# Reading the interface of a minibinder against a hemerythrin-like protein

The surface covered by this binder consists of a loop near the target's N-terminus and the neighboring helices, where acidic side chains lie among aliphatic ones. The target is a protein from Campylobacterota containing a hemerythrin-like metal-binding domain, and the sequence here may be just one domain of it.

Target sequence: MEFYMIELNTIPLVPIDSMNETHLEEVEIINTLLTQLQAKADFVVISKTFEELLEHMQEHFATEEKMMQDAHYPSFRMHKADHDKVLNETRYAEMEWRNRKEIDALKAYFEEEILTWLDQHIKAMDTPMADFLGTKHARYGL

The binder is a helical protein of 93 residues that faces the target with its second and third helices.

Starting binder sequence: MDAVRLLYELVKRGELERAYRARRRIERTGLAGYSPEDLERFRREFLRYLVYLRRLAKRGGTVEEARRELESSEFSDLFKVIVRRHVARVLAQ

Modelled complex:
Amino acid sequence: MEFYMIELNTIPLVPIDSMNETHLEEVEIINTLLTQLQAKADFVVISKTFEELLEHMQEHFATEEKMMQDAHYPSFRMHKADHDKVLNETRYAEMEWRNRKEIDALKAYFEEEILTWLDQHIKAMDTPMADFLGTKHARYGL
Amino acid sequence: MDAVRLLYELVKRGELERAYRARRRIERTGLAGYSPEDLERFRREFLRYLVYLRRLAKRGGTVEEARRELESSEFSDLFKVIVRRHVARVLAQ
Repeated sequence: MEFYMIELNTIPLVPIDSMNETHLEEVEIINTLLTQLQAKADFVVISKTFEELLEHMQEHFATEEKMMQDAHYPSFRMHKADHDKVLNETRYAEMEWRNRKEIDALKAYFEEEILTWLDQHIKAMDTPMADFLGTKHARYGL
Repeated sequence: MDAVRLLYELVKRGELERAYRARRRIERTGLAGYSPEDLERFRREFLRYLVYLRRLAKRGGTVEEARRELESSEFSDLFKVIVRRHVARVLAQ
């Protein structure tokens, strides 16, 4: 079975370009991390990419949450709760990585949990958000 | 006209919304007769190139690096032609 990576052409697109750019950038960081894990790269290299990913996720979610707050998006709390849950789970995975240095466990976590979460989150939560913002704020609908 | 320099200057100034609008204008005013699949490929590659340019700007990269990336095998010949033919045109508007 071939090593799994997200094809950039398969990321769901939403009607807000800045959200699509952020999602694409995040998948590129995840794919870099998965490549490093598959190649059994040095602990410091993998850990630096993981730190970069966490920083990107935090900014990604904060930006979407501010957009939702500014627009008084009705489902803001549910959307933020999903952000908080995955961010907490990913921070826990980073702590386990630093403690155990188990490449296969970290690789499985991203392949089985994070990639699935991202696809489902974009489809179920980001798409309705982007639709709402596009109809309410013309600049976001570009 | 140097499409790469124009895009990279926008990115360095943080004017990403202008770049997004330019892409939309290219699709609206320059890509008649292209298949839906080609339009989707252009849209995705334009977003990928902008992500690259943003990361390049953060590390202080040069327009020559940006140009080499556009000409690389990471981007389809279709994308290269569209960027070279239309980006400067729509940004002048």

All structures and binding outcomes here are computed predictions, not measurements. Each design adds substitutions to the working design, meaning the best binder so far, and is compared with it.

## 1. D38E and R48I

Are D38E and R48I predicted to weaken binding? No, they greatly strengthen it in the model, and both carry forward.

Binder position 48, on helix 3, rests against the target's Leu8 and Leu24 as either arginine or isoleucine. A compact, uncharged side chain plausibly suits these leucines better. The binder's Arg55 also gains a salt bridge to target Glu25. Position 38 has no lasting contact in either form, but its contribution cannot be separated out.

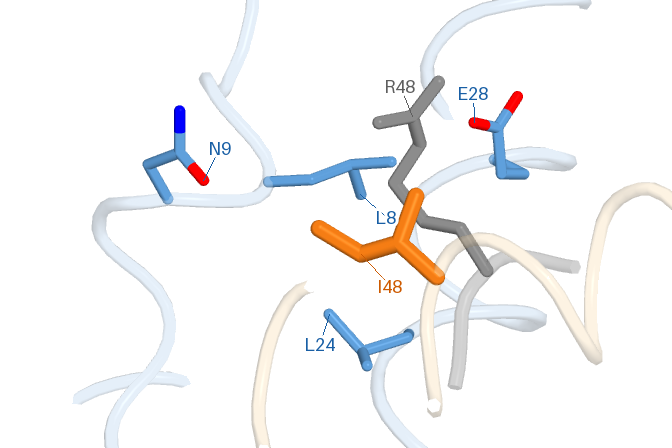
R48I, with the old side chain in gray, the new one in orange, and target Leu8, Asn9, Leu24 and Glu28 in blue. Throughout, dashed lines are the polar contacts of just the one model drawn; only those that persist from model to model count as bonds in the text.

## 2. R24L and L50S

How does the variant with R24L and L50S compare in predicted affinity? It falls short of the working design.

On binder helix 2, Arg24 gives up a salt bridge to target Asp17 and contact with target Leu142. On helix 3, Leu50 grazes target Glu21, whereas serine makes no stable contact. Binder Tyr20, Leu47 and Arg55 each lose a contact too, though Leu47 picks up target Leu13. Either substitution could be responsible.

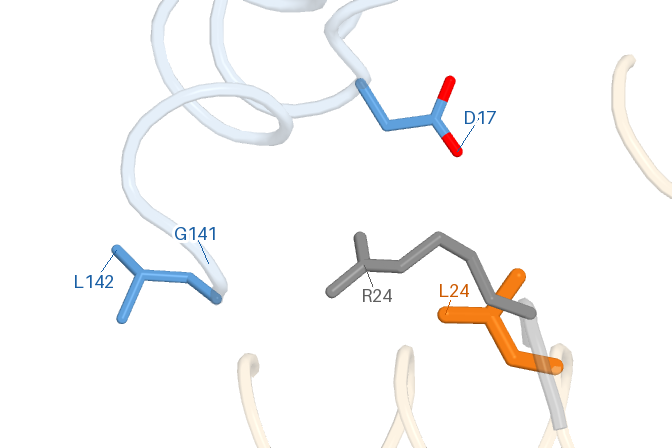
R24L beside target Asp17, Gly141 and Leu142.

## 3. E17K and R54L

Do E17K and R54L give a tighter or a looser binder? A much looser one is predicted, with no reliable bound arrangement.

The binder's Arg54 forms salt bridges with target Glu21 and Glu25, which leucine cannot do. Leaving those acids without this partner is a likely cost. The binder's Glu17 only brushes target Ser18, although reversing its charge may also matter.

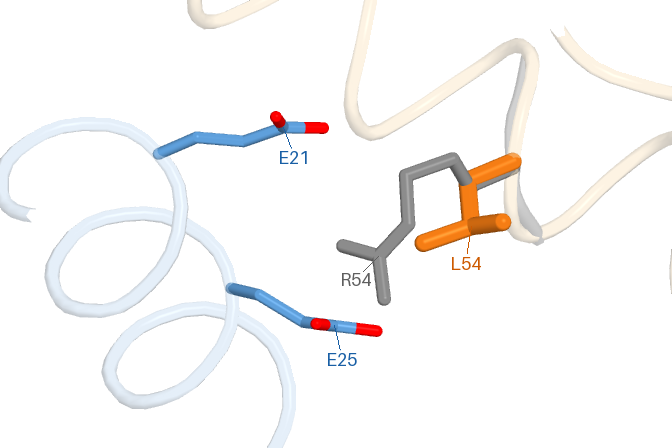
R54L overlaid on the working design's pose, near target Glu21 and Glu25.

## 4. R44F and V51F

Are R44F and V51F worth making? Probably not, as predicted binding falls sharply and the model cannot place the binder with confidence.

Binder Arg44 hydrogen-bonds to the target backbone at Leu8, Asn9 and Ile11 and lies against Asn9 and Leu13. A phenyl ring offers no such hydrogen bonds. At binder position 51, valine already meets target Glu21 and Glu25, so a ring may be too bulky.

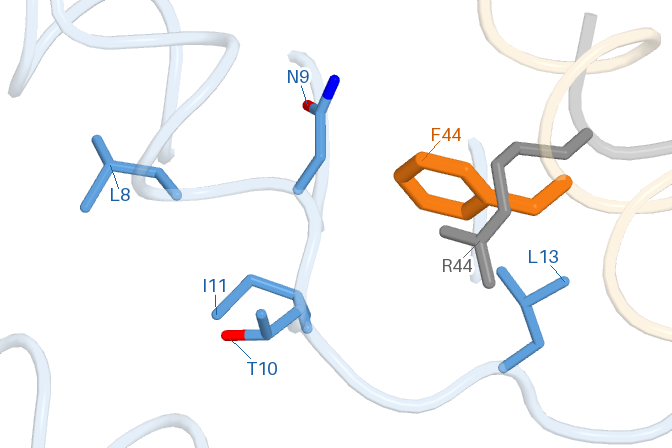
R44F beside target Leu8, Asn9, Thr10, Ile11 and Leu13.

## 5. L50V and K58L

What happens to binding with L50V and K58L? It is predicted to get much weaker, and no dependable complex emerges.

The contacts explain little, since binder Leu50 only skims target Glu21 and binder Lys58 has no persistent partner at this stage. Leucine may help support helix 3, or lysine's charge may complement the acidic surface.

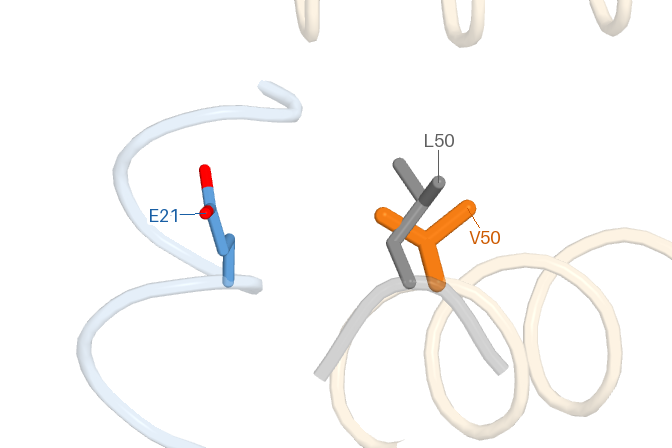
L50V near target Glu21.

## 6. L16M and V51A

Do L16M and V51A weaken modelled binding? No, they strengthen it, and both join the working design.

Although smaller than valine, binder Ala51 keeps target Glu21 and Glu25 and adds Leu24, suggesting that the helices settle closer together. Binder Arg55 trades its salt bridge with target Glu25 for packing against Glu25 and Ile29 and a hydrogen bond to Thr32. Binder Met16, like the leucine it replaces, has only marginal contact with target Glu21.

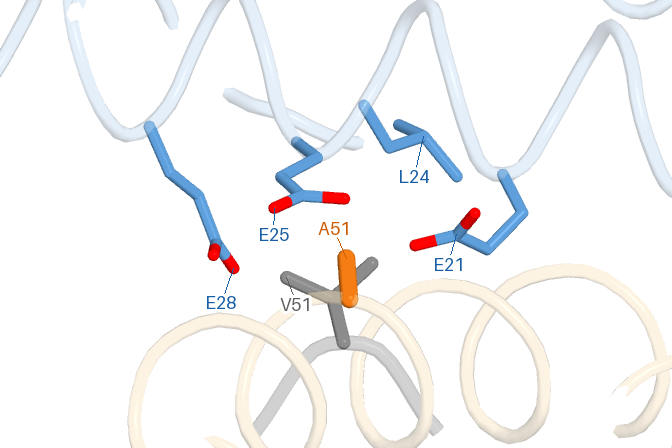
V51A among target Glu21, Leu24, Glu25 and Glu28.

## 7. R43N and Y52H

Where does the variant with R43N and Y52H stand in predicted affinity? It falls far below the working design.

Binder Arg43 hydrogen-bonds to the backbone of target Val14 and pairs with target Asp17. The shorter, neutral asparagine does neither. Binder His52 forms a hydrogen bond to target Glu28, which tyrosine only grazes, but this apparently cannot compensate. Binder Ala51 also stops packing against target Glu21 and Leu24, though its backbone gains a hydrogen bond to Glu21.

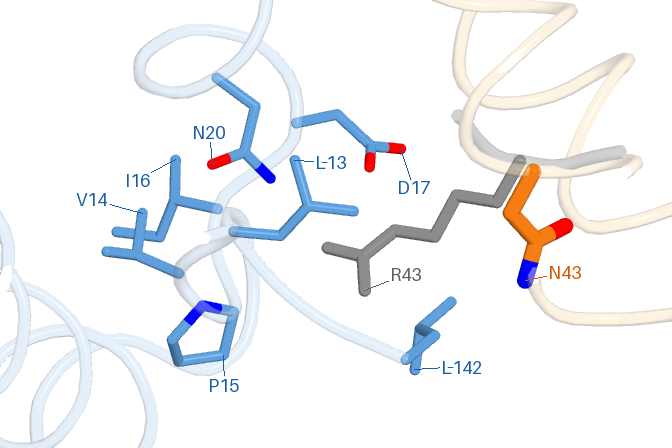
R43N near target Leu13, Val14, Asp17 and Asn20.

## 8. R44K and R55H

Is the binder expected to be tighter or looser with R44K and R55H? Far looser, and its placement becomes uncertain.

Lysine keeps the charge of binder Arg44 but lacks the broad guanidinium group that can bridge the target backbone at Leu8 and Ile11. Histidine is shorter than binder Arg55 and mostly neutral, so it probably cannot replace the links to target Thr32 and Glu52.

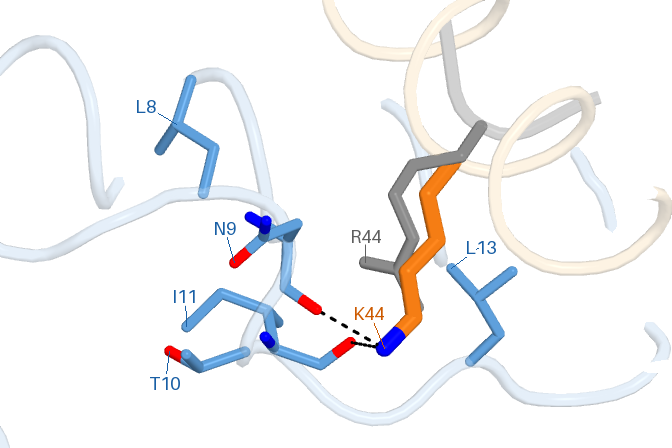
R44K beside target Leu8, Asn9, Ile11 and Leu13.

## 9. M16F and A51L

Would M16F and A51L pay off? Probably not, since the model predicts a steep loss and finds no convincing binding mode.

Binder Ala51 sits against target Glu21, Leu24 and Glu25, where leucine could force the helices apart. That reading agrees with the earlier phenylalanine and alanine variants. Binder position 16, lightly touching target Glu21, also becomes bulkier and may share the blame.

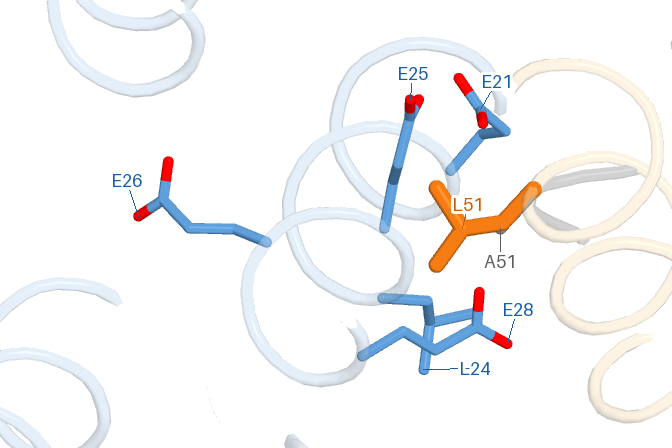
A51L overlaid on the working design's pose, near target Glu21, Leu24, Glu25 and Glu28.

## 10. Y20Q and R44W

What do Y20Q and R44W do to binding? It is predicted to weaken greatly, leaving no well-defined complex.

The ring of binder Tyr20 covers target Asp17, Ser18 and Glu21, and glutamine has no comparable flat face. At binder position 44, tryptophan is large but has a single side-chain hydrogen-bond donor, probably a poor substitute for arginine against the target backbone.

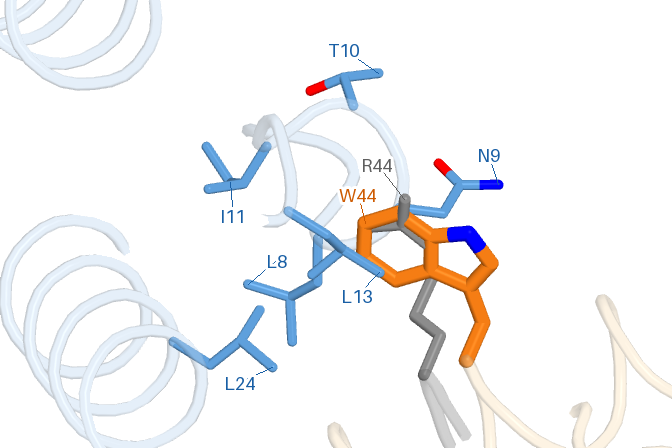
R44W near target Leu8, Asn9, Ile11, Leu13 and Leu24.

## 11. R24V and E69I

Are R24V and E69I expected to weaken binding? No, predicted binding strengthens, and the working design takes on both.

The contacts do not clearly explain why. Binder position 24 loses its salt bridge to target Asp17, and position 69, on helix 4, has no stable target contact before or after. Binder Met16, Leu47 and Ile48 gain packing against target Glu21, Asn20 and Asn9, respectively, while Arg44 and Ala51 each lose a contact. The salt bridge thus seems dispensable, so its loss alone is unlikely to explain design 2.

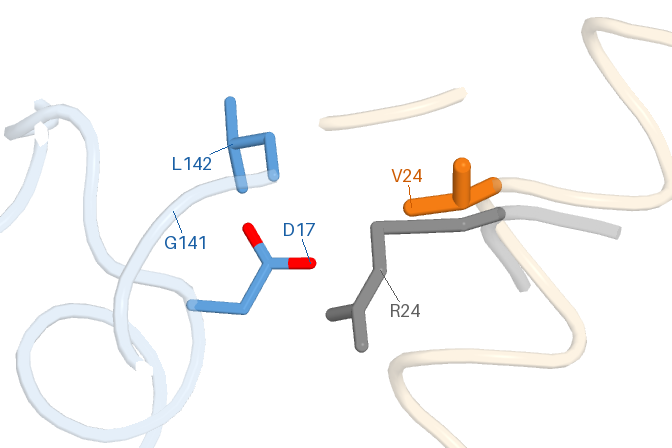
R24V beside target Asp17, Gly141 and Leu142.

## 12. Y20R and A88L

How does predicted affinity with Y20R and A88L compare? It falls well short of the working design's.

Arginine at binder position 20 forms a salt bridge with target Glu21 and still touches Ser18, but no longer covers Asp17. Binder Met16 also loses target Glu21. Position 88, on binder helix 5, makes no sustained target contact either way. The new charge pair may be worth less than tyrosine's packing.

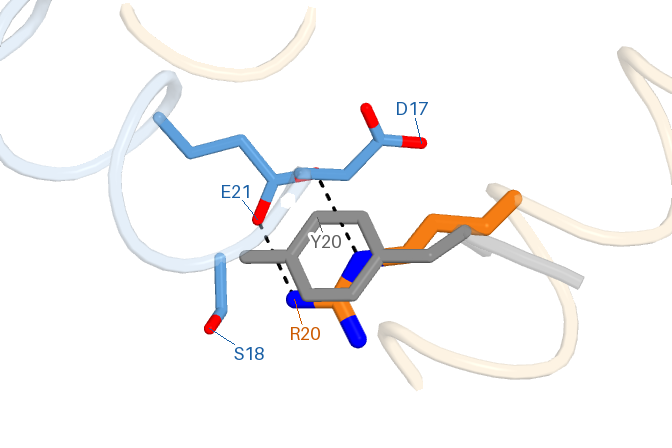
Y20R beside target Asp17, Ser18 and Glu21.

## 13. Y20G and L47A

Do Y20G and L47A make the modelled complex tighter or looser? Much looser, with no trustworthy placement of the binder.

Glycine removes the binder ring lying over target Asp17, Ser18 and Glu21, and tends to destabilize a helix. Alanine trims away most of binder Leu47, which rests on target Asp17 and Asn20. Together they probably hollow out this part of the interface.

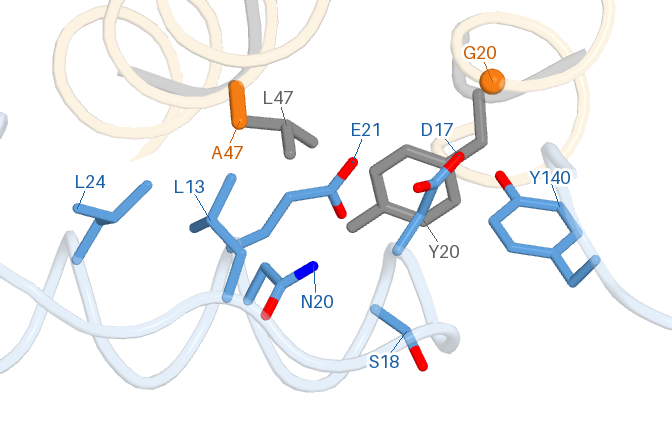
Y20G and L47A near target Leu13, Asp17, Ser18, Asn20, Glu21 and Leu24.

## 14. Y20R and A51V

Is it worth combining Y20R with A51V? Probably not, because binding is predicted to drop substantially.

This time binder Arg20 holds no lasting contact, and binder Arg23 loses its salt bridge to target Asp17. Binder Val51 adds target Glu21 to the Leu24 and Glu25 that alanine touches, but its extra bulk may displace helix 2.

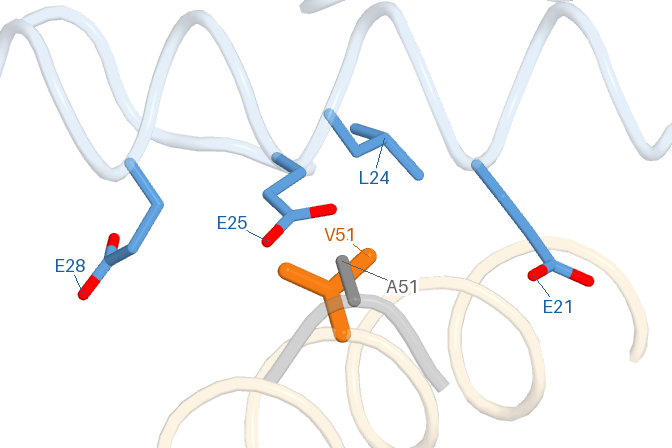
A51V among target Glu21, Leu24, Glu25 and Glu28.

## 15. R43K and R44N

What becomes of binding with R43K and R44N? It gets far weaker in the prediction, and the bound position is unresolved.

These neighboring binder arginines hold the target's backbone, Arg43 at Val14 and Arg44 at Asn9 and Ile11. Lysine could still pair with target Asp17 but offers a different hydrogen-bonding geometry, while asparagine is probably too short.

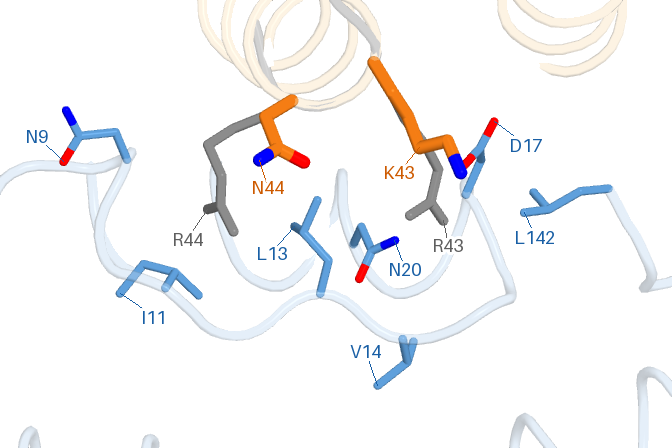
R43K and R44N overlaid on the working design's pose, near target Asn9, Ile11, Leu13, Val14 and Asp17.

## 16. Y49F and A51V

Do Y49F and A51V weaken predicted binding? Yes, they do.

Binder position 49 has no stable target contact with or without its hydroxyl. Binder Val51 adds target Glu21 and Glu28, and Arg44 and Arg55 each regain a polar link, but Met16 loses target Glu21 and Ile48 loses target Asn9. Valine may hold the helices slightly apart, although Y49F could also contribute.

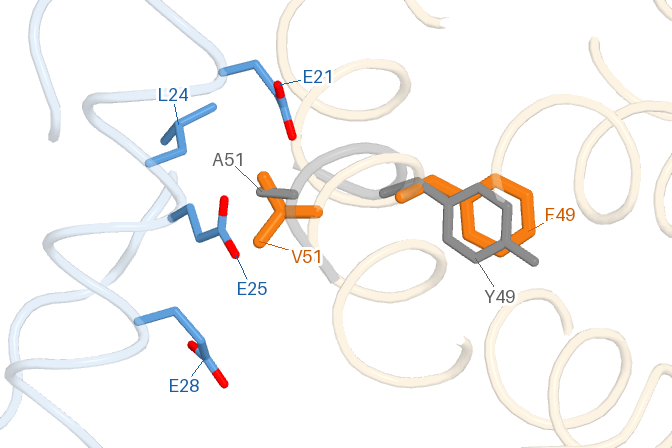
A51V and Y49F, with target Glu21, Leu24, Glu25 and Glu28.

## What this target wants from a binder

The best overall is design 11, which carries L16M, R24V, D38E, R48I, V51A and E69I. It has a confidently modelled interface and is predicted to bind far better than the starting binder.

Final binder sequence: MDAVRLLYELVKRGEMERAYRARVRIERTGLAGYSPEELERFRREFLIYLAYLRRLAKRGGTVEEARRILESSEFSDLFKVIVRRHVARVLAQ

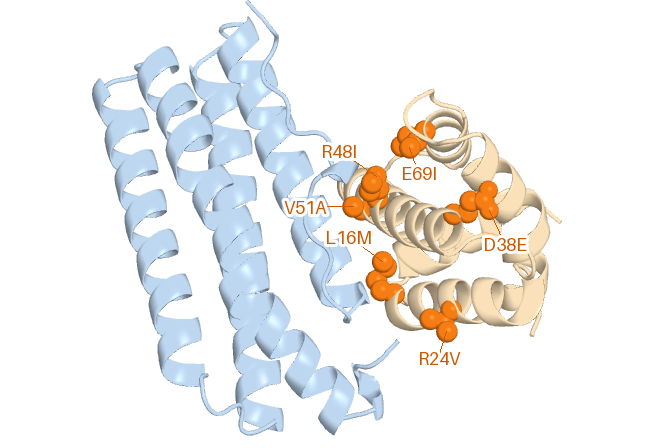
The final complex, with the target in pale blue, the binder in pale orange and the side chains that differ from the start as orange spheres.

Because the substitutions come in pairs, each preference is an inference. The predictions favor arginine at binder positions 43 and 44, where it hydrogen-bonds to the backbone in and around the target's loop. They also favor long, positive side chains facing the target's acids: binder Arg23 and Arg43 at Asp17, Arg54 at Glu21 and Glu25, Arg55 at Glu28 and Glu52, and Lys58 at Glu25.

Between these charges, the predictions favor close packing. Binder Tyr20 lays a ring over target Asp17, Ser18 and Glu21, while binder Leu47 rests on Asp17 and Asn20. Binder Ile48 gives target Leu8 and Leu24 a hydrophobic partner, and binder Ala51 is small enough to fit against Leu24 and Glu25.

The modelled outcomes argue against enlarging binder position 51, replacing Tyr20, shortening Leu47 or Leu50, or exchanging Arg43, Arg44, Arg54 or Arg55, even for lysine at 43 or 44. They also caution against adding a salt bridge or hydrogen bond at the expense of this fit.